Student: The target is 50S ribosomal protein L30 from Gemmatimonadota: MPAAGKGKLRIKQVRSGSGHPQRMRRTLEALGLKHHQDEVVHADHPALRGMLQQVRHLVEVTPATGSEGEDKKPRGKKADAKS

The starting nanobody, numbered sequentially along its chain, is: QVQLVESGGGLVQAGGSLRLSCAASGRTDNIKIMGWYRQAPGKQRELVAAIATNGFTLYGDFVKGRFTISRGNAKNTVYLQMNSLSVEDTAVYYCAASPVVNLRGRGRRRDAEYYWGQGTQVTVSS

Folding the sequences together gives this model.
Amino acid sequence: MPAAGKGKLRIKQVRSGSGHPQRMRRTLEALGLKHHQDEVVHADHPALRGMLQQVRHLVEVTPATGSEGEDKKPRGKKADAKS
Amino acid sequence: QVQLVESGGGLVQAGGSLRLSCAASGRTDNIKIMGWYRQAPGKQRELVAAIATNGFTLYGDFVKGRFTISRGNAKNTVYLQMNSLSVEDTAVYYCAASPVVNLRGRGRRRDAEYYWGQGTQVTVSS
Repeated sequence: MPAAGKGKLRIKQVRSGSGHPQRMRRTLEALGLKHHQDEVVHADHPALRGMLQQVRHLVEVTPATGSEGEDKKPRGKKADAKS
Repeated sequence: QVQLVESGGGLVQAGGSLRLSCAASGRTDNIKIMGWYRQAPGKQRELVAAIATNGFTLYGDFVKGRFTISRGNAKNTVYLQMNSLSVEDTAVYYCAASPVVNLRGRGRRRDAEYYWGQGTQVTVSS
């Protein structure tokens, strides 16, 4: 299976989408960001980076490290979020 | 999990057109971006086109207006219309889907894994 990019990016919404064009707010939603301070992880791939350019002033992007956003081993139990 | 099924590949003469389809099934509620990548023998995979749930689109530089990505009536289906094909477009084309993982999440969110279809061969002959 082809690899996307080199690892993952952590994206945090550091400014509200309020007062910005709805196009930008919809882009935040497509990234999975709904509220100020929301934080998500995506695989690093060119499509993601293109979207981030649209909202670069509203988000903070850092490399995801360690197990952030990593696939968890199947355990069959709900001890914490499965993902 | 998420299954991606591509169709529409095949052999076409240079200058011709081809339309690829991809349908996602399974746990698709957190899929925010879908798109197409391609990989020719001996080359690295490269982005062809991507579309987000809000309609944002992005194309690789080599597309130069020849290809168009769109979403089907069901939001988990994407299409790639490829026009003005040349031999250099010969590759395996992969559908891809990008979920989101919320770091505050407590529920049933999965890893931020990028899902891939099995690929469909596009061959352009001169």

Tutor: All structures and binding outcomes here are computed predictions, with nothing measured.

Student: The first round pairs P99T with E113D in CDR3. Binder Pro99 grazes target Val41 and His42, while Glu113 has no steady partner. Is this variant worth synthesizing for tighter binding?

Tutor: Likely yes. It is predicted to bind better and becomes the parent. Thr99 keeps the same light contacts, Asp113 forms a salt bridge with target Lys8, and the pose shifts. The shorter acid may position its charge better, though neither mutation is tested alone.

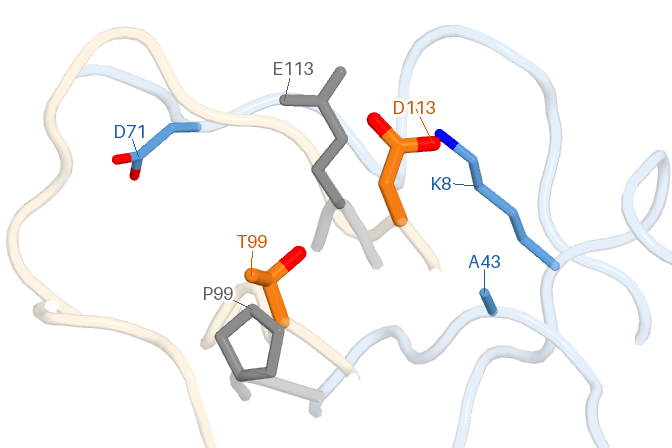
P99T and E113D near target Lys8, Ala43 and Asp71, with old side chains gray, new ones orange and target residues blue. These views use one predicted model apiece and draw its polar contacts as dashes; some don't hold up in repeat predictions, and the text doesn't count them.

Student: In CDR3, Ser98 touches and hydrogen-bonds to target His45. If I drop S98T from the panel, would I miss a better binder?

Tutor: No, drop it; predicted binding declines sharply. The variant has no reliable pose, so contacts cannot explain why. Perhaps threonine's extra methyl group lacks room.

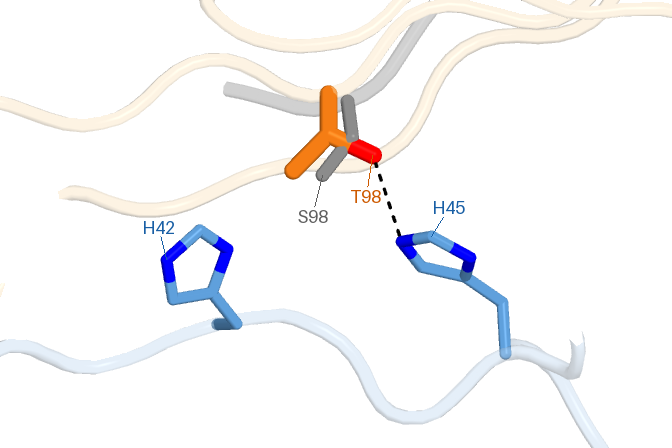
S98T near target His42 and His45.

Student: CDR3's Arg109 brushes target Asp71. Binder Ala112 rests against target Val41, His42 and Gly69, and its backbone hydrogen-bonds to Lys8 and Gly69. Would R109Q with A112I make the binder better?

Tutor: Probably not; the prediction is worse. Gln109 only skims the target. Ile112 contacts target Lys8, Val41 and His42 but loses those backbone bonds. Its bulk may prevent a close approach, although either mutation could be responsible.

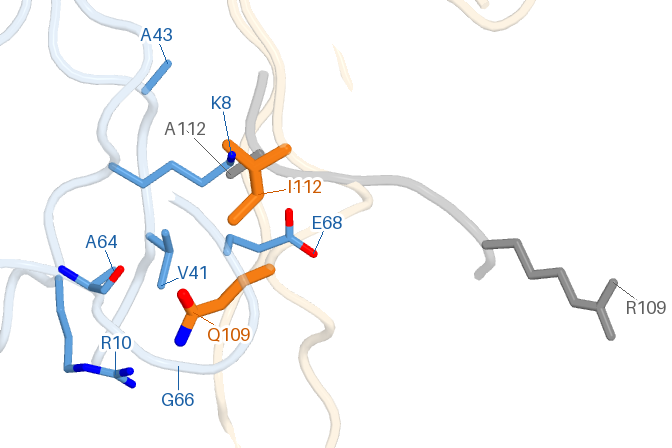
R109Q and A112I near target Lys8, Val41 and Glu68.

Student: Asn54 in CDR2 hydrogen-bonds to target Arg26 and Glu29 and touches Ala30. Does N54I give stronger binding than the parent?

Tutor: No, modelled binding weakens. Ile54 lies against the same residues without the hydrogen bonds, and binder Arg104 loses its salt bridge to target Asp38. Hydrophobic contact seems a poor substitute for an amide beside this polar helix surface.

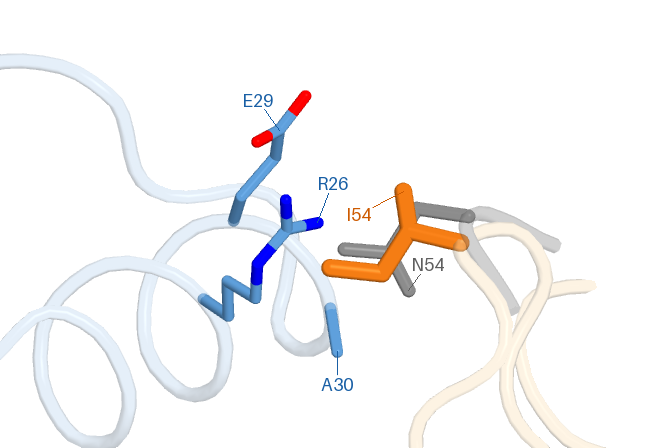
N54I near target Arg26, Glu29 and Ala30.

Student: In CDR3, Val100 contacts target Val40 and His42, while Asp111 sits against the similarly charged target Glu70. How would binding shift with V100I and D111Y?

Tutor: It is predicted to weaken greatly. The pose moves, leaving Ile100 with only glancing contacts. Tyr111 meets target Val41 and Glu68, bonding to the latter's backbone. Added bulk may displace the loop, but this round cannot separate the mutations.

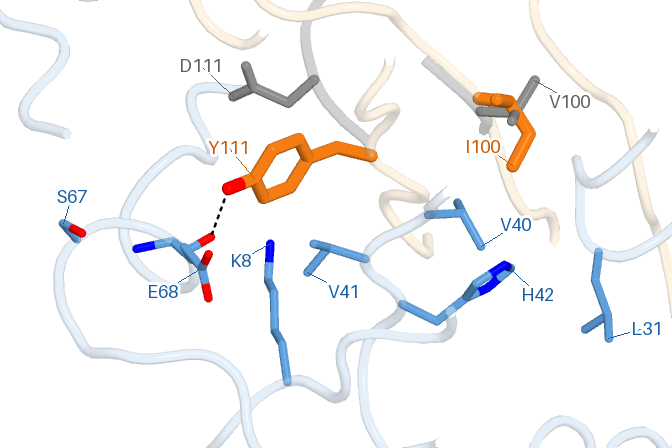
V100I and D111Y near target Val40, Val41, His42 and Glu68, with the old binder overlaid on the new pose.

Student: Would D111S, replacing that same aspartate beside target Glu70, tighten or loosen the grip?

Tutor: Tighten it, by prediction, so this becomes the parent. Ser111 touches target Asp71, and binder Leu103 gains contact with target Glu68. A small, neutral side chain plausibly relieves repulsion from this acidic loop.

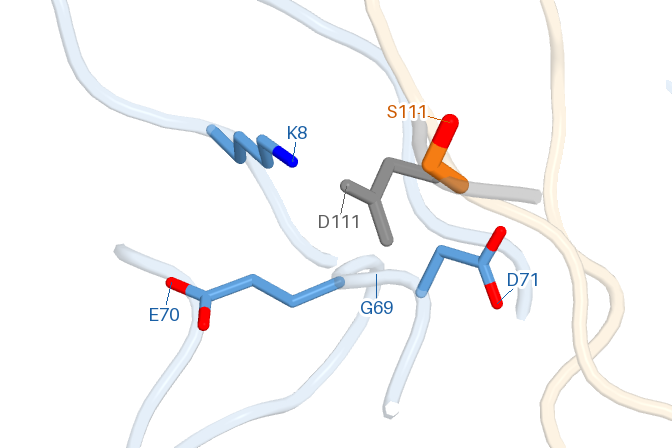
D111S near target Gly69, Glu70 and Asp71.

Student: Binder Ala112 still sits on target Val41 and His42, with backbone bonds to Lys8 and Gly69. Is A112S worth synthesizing for tighter binding?

Tutor: No, it is expected to bind far worse. Ser112 keeps most contacts but loses the bond to target Gly69, and the binder's contacts with target Glu68 and Asp71 disappear. A hydroxyl may be awkward in this snug spot, unsettling the neighboring target loop.

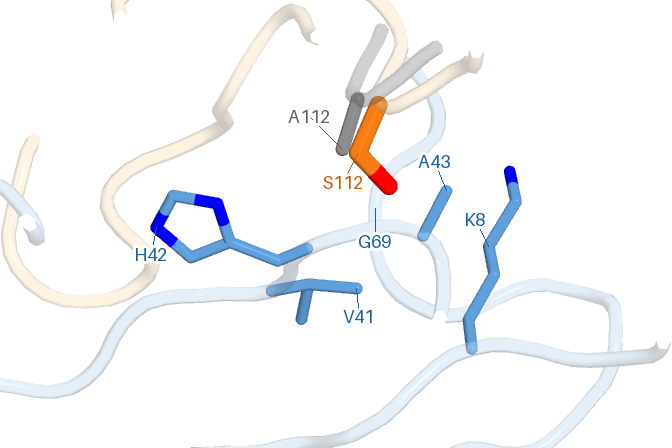
A112S near target Lys8, Val41, His42 and Gly69.

Student: In CDR3, Val100 touches target Val40 and His42, and Asn102 also meets that valine. Would skipping V100F with N102W mean missing a better binder?

Tutor: No, computed binding declines. Phe100 adds contact with target Gly32, and Trp102 hydrogen-bonds to that glycine's backbone. However, binder Leu103 leaves target Val41, and binder Arg104 loses its bridge to target Asp38. Fitting these rings may cost interactions farther along the loop.

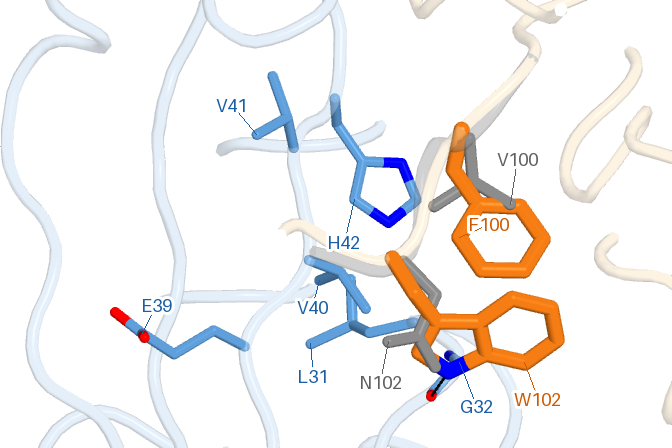
V100F and N102W near target Gly32, Val40 and His42.

Student: Leu58 in CDR2 lies against target Ala47 and Gly50. Would L58V improve the binder?

Tutor: Probably not; predicted binding looks unchanged, so leucine stays. Val58 touches target Met51 instead, apparently trading one hydrophobic contact for a comparable one.

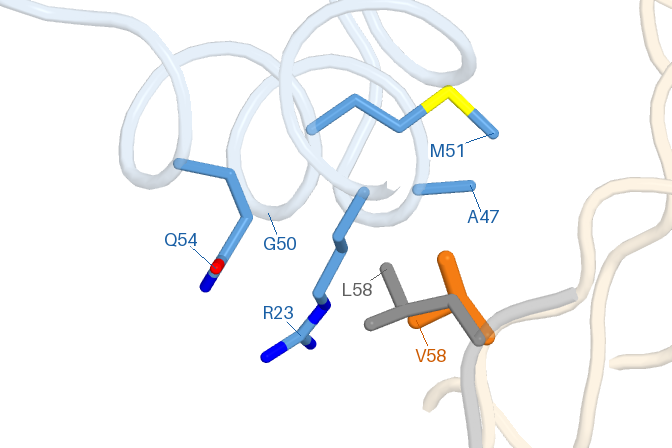
L58V near target Ala47, Gly50 and Met51.

Student: CDR3's Val101 pairs backbones with target Val41 and touches Gly69, while binder Asp113 bridges to target Lys8. Do V101W and D113L strengthen binding over the parent?

Tutor: No, modelled binding is much weaker. The pose shifts, and neither new residue holds a steady contact. Losing both the strand pairing and the salt bridge is a likely cause, though each mutation's share is unknown.

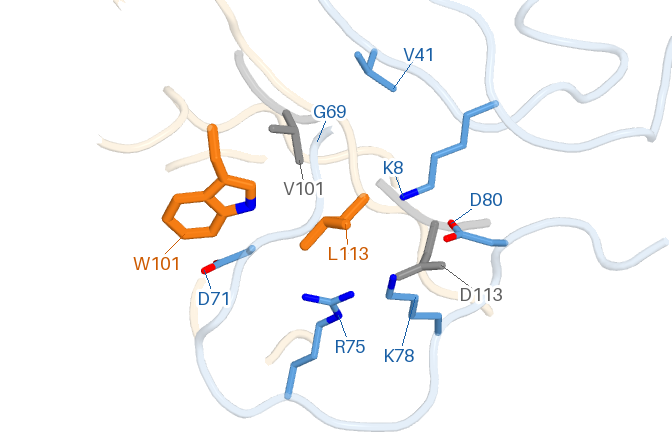
V101W and D113L near target Lys8, Val41 and Gly69.

Student: Lys32 in CDR1 leans on target Ala30. How would binding respond to K32N?

Tutor: It is predicted to hold level, and the parent stays. Asn32 hydrogen-bonds to the backbone of target Ala30, perhaps offsetting the lost packing.

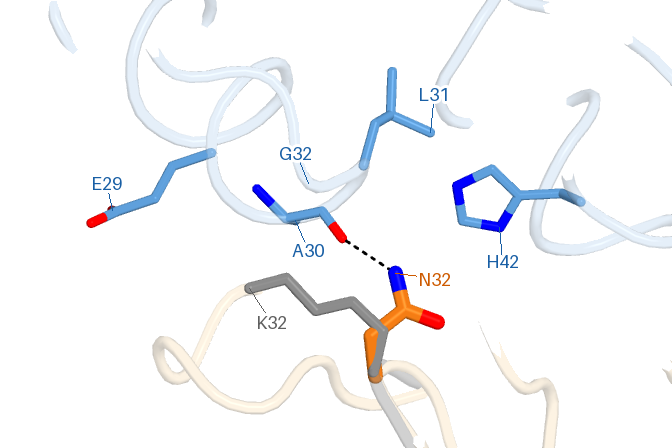
K32N near target Glu29, Ala30 and Leu31.

Student: Phe56 in CDR2 contacts target Thr27, Ala30 and Met51. Would F56L tighten or loosen the grip?

Tutor: The prediction is tighter, making this the new parent. Leu56 keeps target Thr27 and Ala30 but gives up Met51, while binder Lys32 gains a hydrogen bond to target Glu29's backbone. A smaller hydrophobic group may let the binder settle better against the helix.

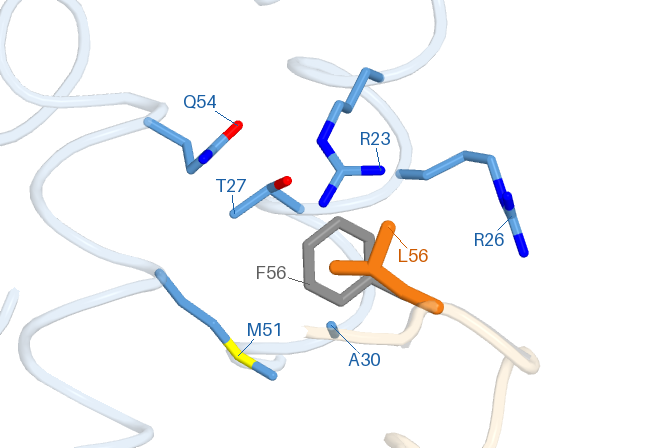
F56L near target Thr27, Ala30 and Met51.

Student: Binder Val100 still touches target Val40 and His42. Is V100I alone worth synthesizing?

Tutor: Probably not; computed binding looks unchanged, so valine stays. Ile100 holds target His42 but loses Val40. This tolerance suggests that the earlier decline involved D111Y or the combination, although the parent has since changed.

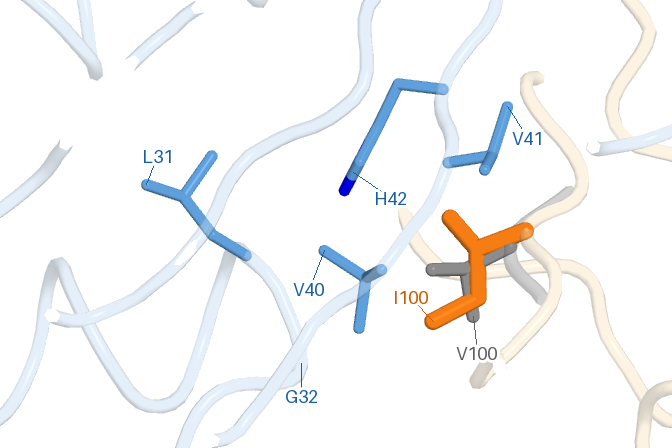
V100I near target Val40, Val41 and His42.

Student: Binder Asn102 now only skims target Gly32, Glu39 and Val40. Would leaving out N102D cost me a better binder?

Tutor: No, predicted binding falls steeply. Asp102 finds no lasting partner, the pose shifts, and binder Ala52 and Asn54 lose target Ala30. The new charge may be repelled by target Asp38 and Glu39, so even a lightly engaged position can matter.

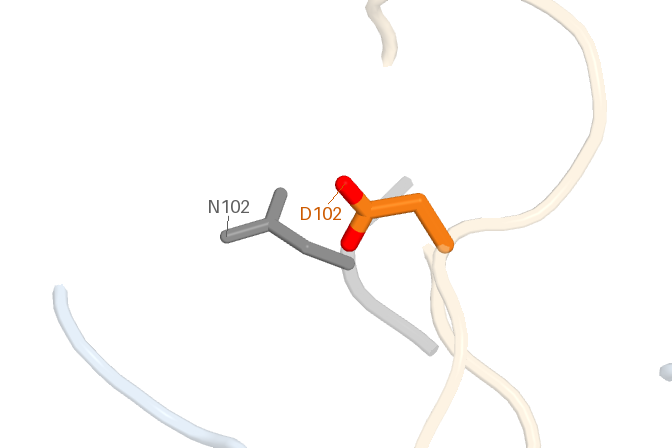
N102D with the old binder overlaid on the new pose and no target residue close enough to draw.

Student: CDR3's Arg109 now touches target Lys72 and hydrogen-bonds to its backbone. Would R109K make the binder better?

Tutor: Probably not; the prediction is about the same, and arginine stays. Lys109 makes no steady contact, suggesting that the arginine's interactions contribute little.

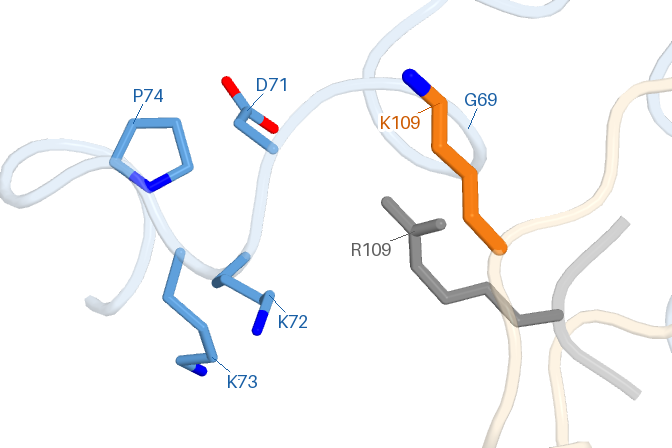
R109K near target Asp71, Lys72 and Lys73.

Student: Given binder Asn102's light contact with target Gly32, Glu39 and Val40, does N102Q bind more strongly than the parent?

Tutor: No, modelled binding matches the parent, which is retained. The longer Gln102 hydrogen-bonds to target Gly32's backbone without evident benefit, perhaps because that bond merely replaces one to water.

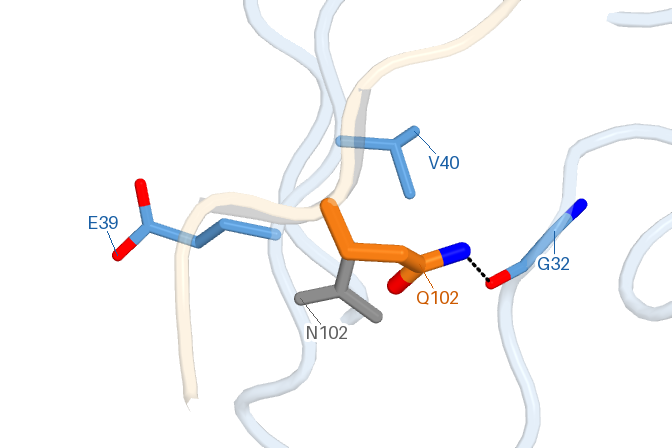
N102Q near target Gly32, Glu39 and Val40.

Student: Which design ranks best overall?

Tutor: The one carrying P99T, E113D, D111S and F56L, predicted to bind far better than the start: QVQLVESGGGLVQAGGSLRLSCAASGRTDNIKIMGWYRQAPGKQRELVAAIATNGLTLYGDFVKGRFTISRGNAKNTVYLQMNSLSVEDTAVYYCAASTVVNLRGRGRRRSADYYWGQGTQVTVSS

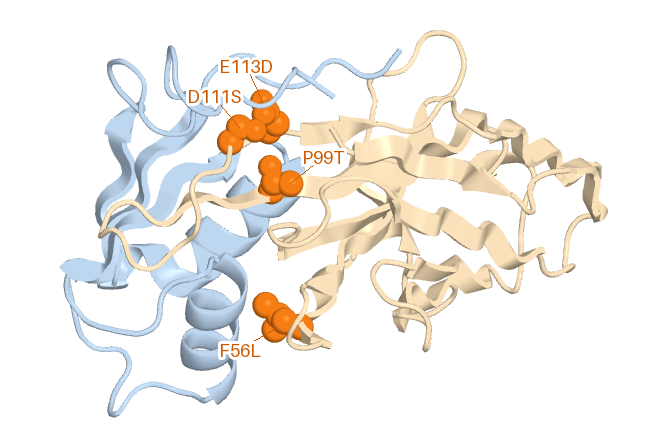
The final complex, with the target pale blue, the binder pale orange and side chains that differ from the start as orange spheres.

Student: What does this target want from a binder?

Tutor: The predictions favor a CDR3 lying along the target's strand, with binder Val101 and Leu103 pairing backbones with target Val41 and Glu39. They favor complementary charges nearby: binder Arg104 for target Asp38, and binder Asp113 for target Lys8. On the binder, small, neutral Ser111 suits the target's acidic loop, while Ser98 and Ala112 look best left alone.

Against the target's helices, they favor a hydrogen-bonding asparagine at binder position 54, leucine over phenylalanine at 56, and leucine or valine at 58. They disfavor acids at binder positions 102 and 111, and the paired mutations that add bulk to CDR3. Above all, they favor preserving backbone bonds and salt bridges over simply adding contacts.